Biochemist: The target is a DUF4440 domain-containing protein from Erythrobacteraceae: MPRFALLLMAMMLGACSPGDCAQPEGIEPRPAGSLTSGDRAALRALDKAYAKAWLVPDAAAREQALMALFAEDAVVYPGHGTSPIDGKQRLRAFWFAEEGQPAAVEFIEHDTLAIEGSIALAAITGHSRIAFFSRGTRVAQEGHYIIHARPDDQGYWKIERMMWNARAPE

The starting design is an 80-residue minibinder: GLKEEVDEAKEQAEKLKAEANALQAQGKDTPKSERKLEILFSYYDQGKAYLKRPNPPMEEVREILKEMRDLVEEIKELNS

Where do they meet?

Structural biologist: The binder's second helix lies across the target's His80, Phe94, Val139 and Gln141. Its first helix reaches target Ser83, and its third meets target Arg135. All structures and binding effects here are computed estimates, still to be confirmed by experiment.

Biochemist: What do E38Y and Y43F do in the second helix?

Structural biologist: They are predicted to strengthen binding, and this mutant becomes the parent. Glu38 only grazes the target, whereas Tyr38 packs against its Pro78, His80 and Trp164 and hydrogen-bonds to Gln141 and Trp164. A ring with a polar tip seems well suited there. Phe43 gives up a hydrogen bond to target Ser134 but still rests on Thr137 and Val139.

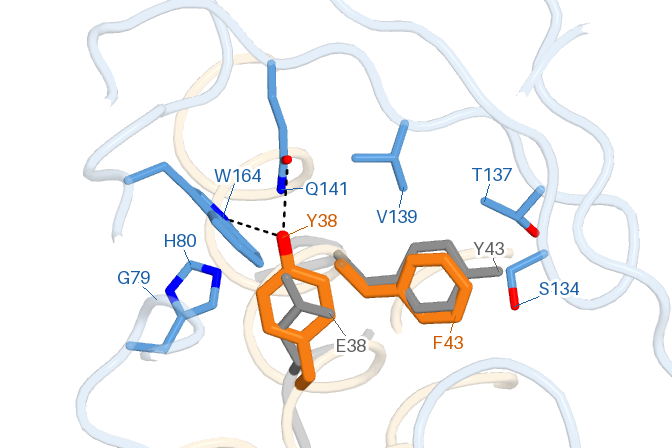
E38Y and Y43F near target His80, Val139, Gln141 and Trp164, with old side chains gray, new ones orange and target residues blue. In every panel, a dashed line is a polar contact in that particular model; the text counts only contacts that most of the models share.

Biochemist: And Y38E with I39E?

Structural biologist: The modelled interface deteriorates, so the parent stays. The tyrosine's packing and hydrogen bonds go, while position 39 trades packing on target Phe132 and Ser134 for a hydrogen bond to Ser134. Carboxylates probably suit this largely nonpolar surface poorly.

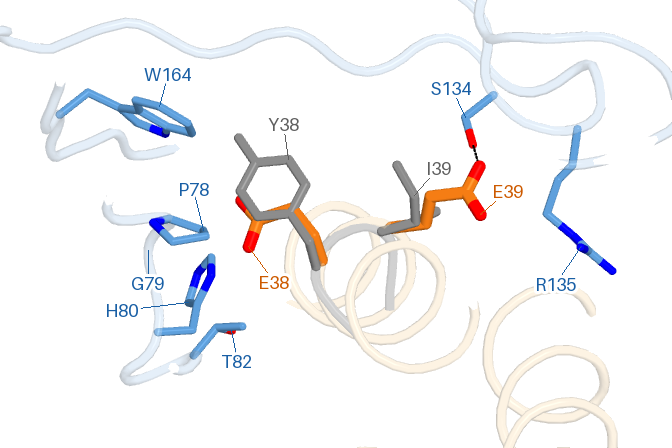
Y38E and I39E near target His80, Ser134 and Trp164.

Biochemist: What about S42L and F43Q?

Structural biologist: That pair is predicted to weaken binding. Leu42 adds packing but cannot make serine's hydrogen bond to target Gln141. Gln43 keeps only Thr137 among the ring's target partners. Either loss could matter.

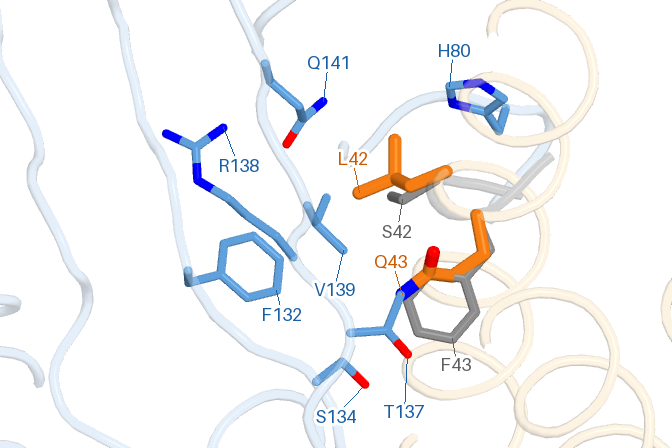
S42L and F43Q near target His80, Thr137 and Gln141.

Biochemist: How do K28Y and E34Y fare?

Structural biologist: Predicted binding is about the same, and neither is kept. Loop position 28 makes no lasting contact either way. Tyr34 adds packing on target Ser83 but forfeits a salt bridge to Arg90, perhaps an even trade.

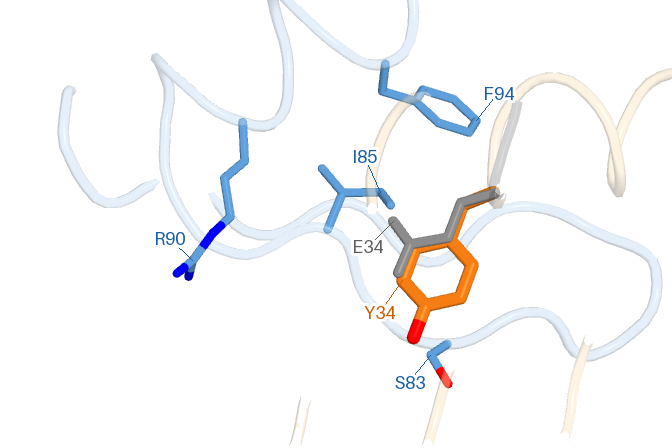
E34Y near target Ser83, Ile85, Arg90 and Phe94.

Biochemist: And Y38E with F43P?

Structural biologist: The modelled interface deteriorates sharply. The mutant cannot be placed reliably on the target, so its contacts are unknown. Proline may distort the second helix, compounding the loss of the tyrosine.

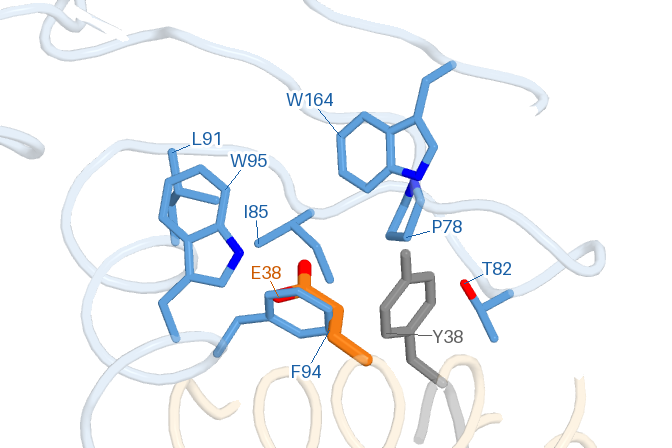
Y38E, with the mutant laid onto the parent's pose, near target Pro78, Phe94 and Trp164.

Biochemist: What happens with K36R and L71K?

Structural biologist: The modelled interface holds level, and the parent stays. Arg36 preserves the salt bridge to target Glu98. A like-charge encounter with target Arg135 disappears at position 36, but another appears at Lys71, where leucine had packed.

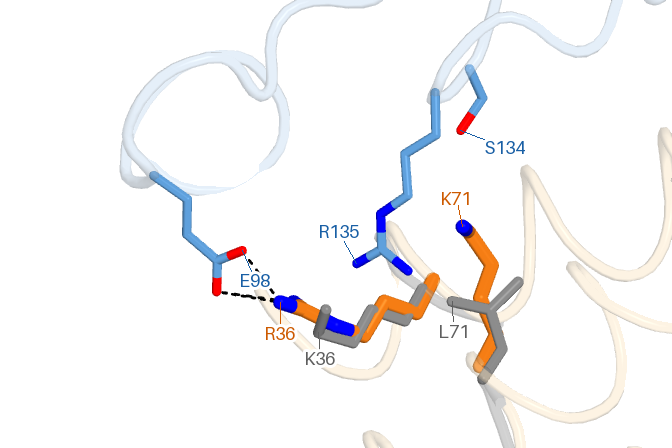
K36R and L71K near target Glu98 and Arg135.

Biochemist: And F43Q with Q46Y?

Structural biologist: They are predicted to weaken binding. Tyr46 retains the hydrogen bond to target Ala140's backbone and packs against Pro169, but Gln43 again touches only target Thr137. Binder Glu34 also loses its salt bridge. The new packing apparently falls short of compensating.

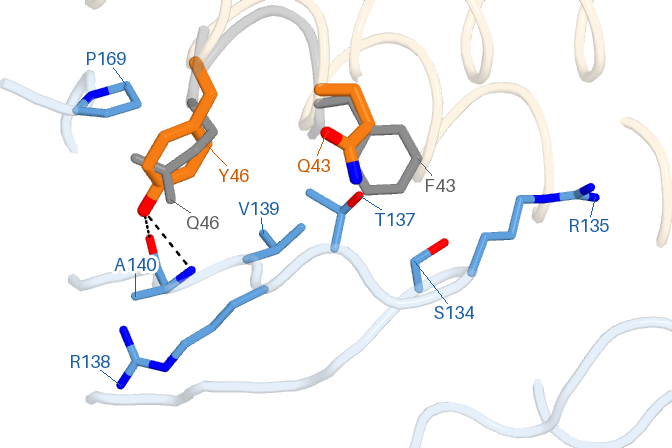
F43Q and Q46Y near target Thr137, Ala140 and Pro169.

Biochemist: What about E63K and E67D in the third helix?

Structural biologist: The modelled interface improves, making this the parent. Glu63 hardly reaches the target, while Lys63 hydrogen-bonds to its Arg135 backbone. The shorter Asp67 exchanges a salt bridge with Arg135 for a hydrogen bond to target Thr137, against which binder Ile64 now packs. Together the swaps may seat this helix better on the loop.

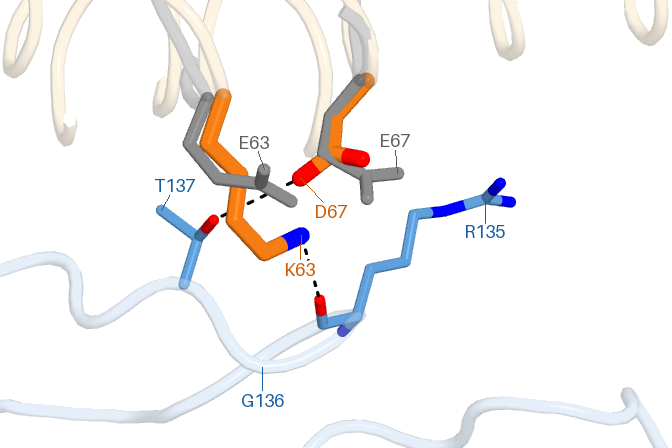
E63K and E67D near target Arg135, Gly136 and Thr137.

Biochemist: And F43E with K63L?

Structural biologist: Predicted binding changes little, so the parent stays. Glu43 loses packing on target Ser134 and Val139, and Leu63 loses the backbone hydrogen bond. Binder Asp67 gains a hydrogen bond to target Ser134 and a salt bridge to Arg135, which may compensate.

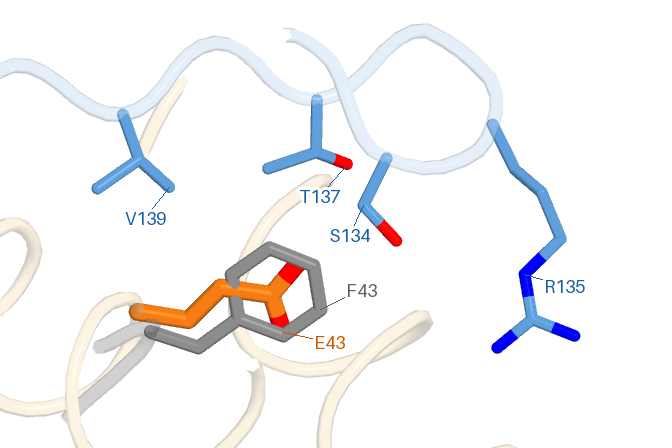
F43E near target Ser134, Thr137 and Val139.

Biochemist: How about F43S and A49W?

Structural biologist: This mutant is predicted to bind more weakly. Trp49 extends alanine's contact with target Ala168 to Pro169 and Glu170, but little Ser43 loses the ring's packing. Binder Lys17 and Asn21 also lose hydrogen bonds, suggesting a shifted fit.

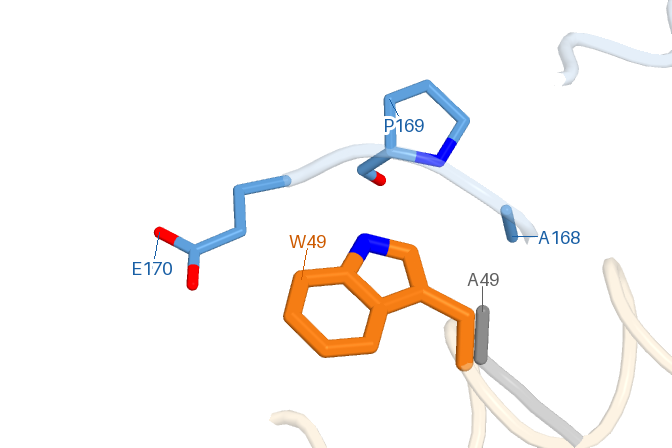
A49W near target Ala168, Pro169 and Glu170.

Biochemist: What do Q24E and P31V do?

Structural biologist: They are predicted to strengthen binding, and both join the parent. Val31 rests on target Ala93 and Phe94, as proline did. Glu24 drops its hydrogen bond to target Ser83, which binder Lys17 and Glu34 now engage. That rearrangement may help, but the swapped residues' own contacts don't explain the gain.

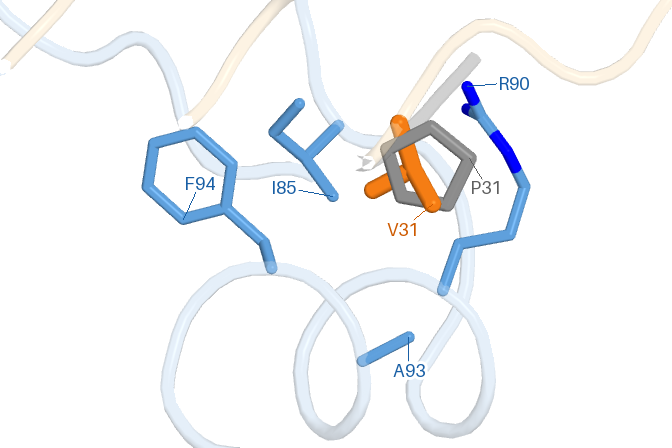
P31V near target Ala93 and Phe94.

Biochemist: And V31I with S42H?

Structural biologist: The modelled interface deteriorates. Ile31 adds contact with target Ile85, but His42 replaces serine's hydrogen bonds to target His80 and Gln141 with packing. One helical turn away, binder Tyr38 loses its bond to Gln141 and its packing on Trp164, so histidine may crowd the site.

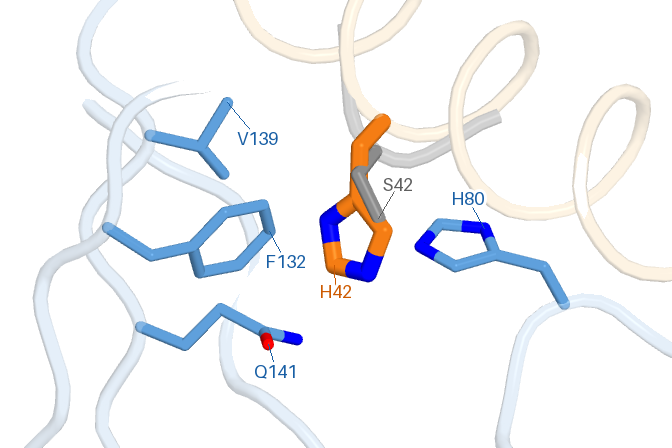
S42H near target His80, Val139 and Gln141.

Biochemist: What about R35L and Y38R?

Structural biologist: They are predicted to weaken binding greatly. Leu35 still lies against target Phe94, but Arg38 keeps only Phe94 from the tyrosine's whole network. A flexible, charged chain seems a poor substitute for that ring.

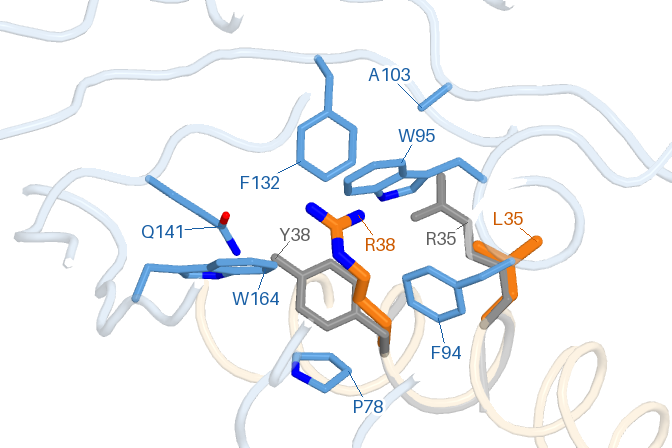
R35L and Y38R near target Phe94, Gln141 and Trp164.

Biochemist: And R35G with A49K?

Structural biologist: The modelled interface is much as before, and neither is kept. Gly35 nearly loses touch with target Phe94, while Lys49 reaches the target's Ala140 backbone and Pro169, possibly balancing the loss.

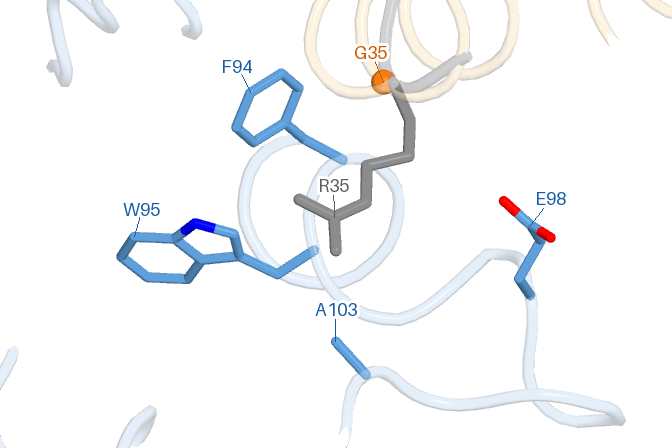
R35G near target Phe94 and Trp95.

Biochemist: How do D29S and F41Y fare?

Structural biologist: Predicted binding holds steady, and the parent stays. Ser29 gives up a salt bridge to target Arg90, suggesting that this loop contact is dispensable. Tyr41 packs against target His80 just as phenylalanine does.

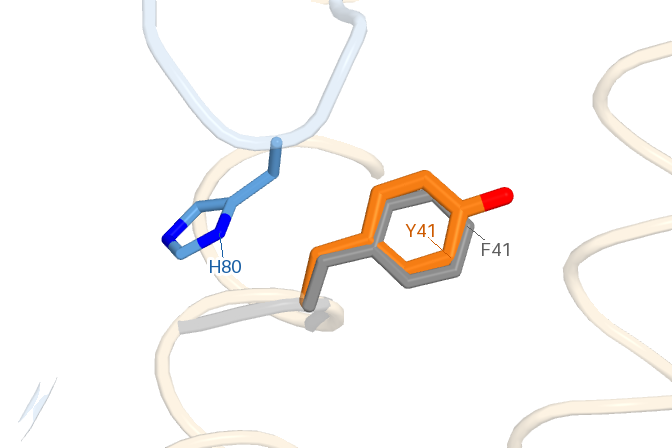
F41Y beside target His80.

Biochemist: And R35S with S42F?

Structural biologist: The modelled interface deteriorates severely. Ser35 keeps contact with target Phe94 and hydrogen-bonds to its backbone. Phe42 packs broadly but loses serine's bonds to target His80 and Gln141, and binder Glu34 lets go of target Ser83. The bulky ring may displace the helix.

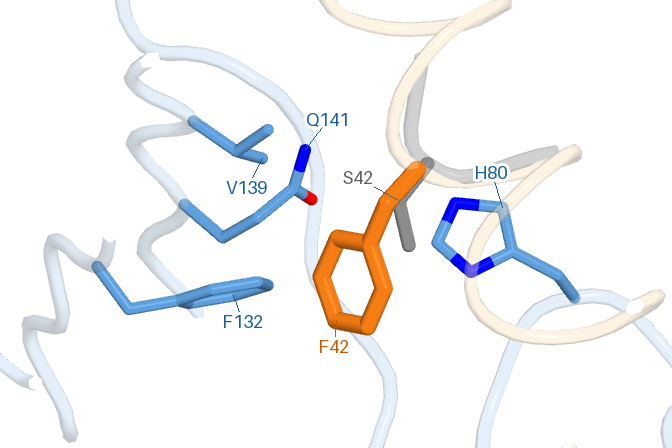
S42F near target His80, Phe132, Val139 and Gln141.

Biochemist: What about D45S and D70A?

Structural biologist: Predicted binding is essentially unchanged, so neither is kept. Ser45 preserves the hydrogen bond to target Ala168's backbone, and position 70 only brushes target Arg135 either way. Neither charge appears necessary.

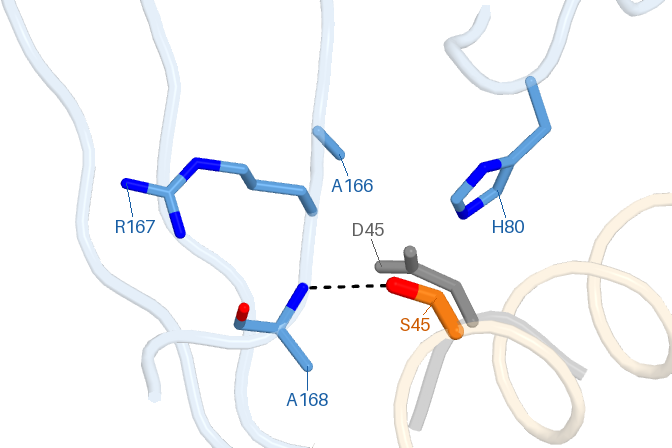
D45S near target His80 and Ala168.

Biochemist: Which design comes out best?

Structural biologist: The parent carrying Q24E, P31V, E38Y, Y43F, E63K and E67D, predicted to bind far better than the start: GLKEEVDEAKEQAEKLKAEANALEAQGKDTVKSERKLYILFSFYDQGKAYLKRPNPPMEEVRKILKDMRDLVEEIKELNS

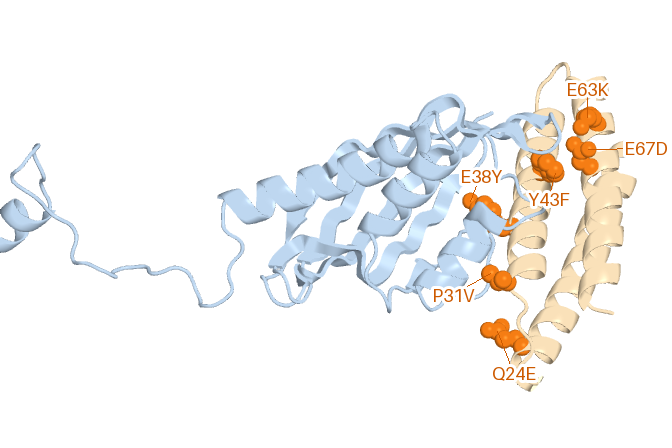
The final complex, with the target pale blue, the binder pale orange and side chains that differ from the start as orange spheres.

Biochemist: So what does this target want from a binder?

Structural biologist: The swaps come in pairs, so individual roles are inferred. The predictions most clearly favor tyrosine at binder position 38, packing among target Pro78, His80, Phe94 and Trp164 while hydrogen-bonding to Gln141 and Trp164. Beside it they favor a small hydrogen-bonding residue, Ser42. Phenylalanine suits position 43, against target Thr137 and Val139, though one mutant tolerates glutamate there.

Around that core, they favor Lys63 with Asp67 at the target's Arg135 loop, and Glu24 with Val31. Binder positions 28, 29, 45 and 70 look more forgiving. The predictions argue against charge at 38, bulk at 42 and proline in the middle of the second helix.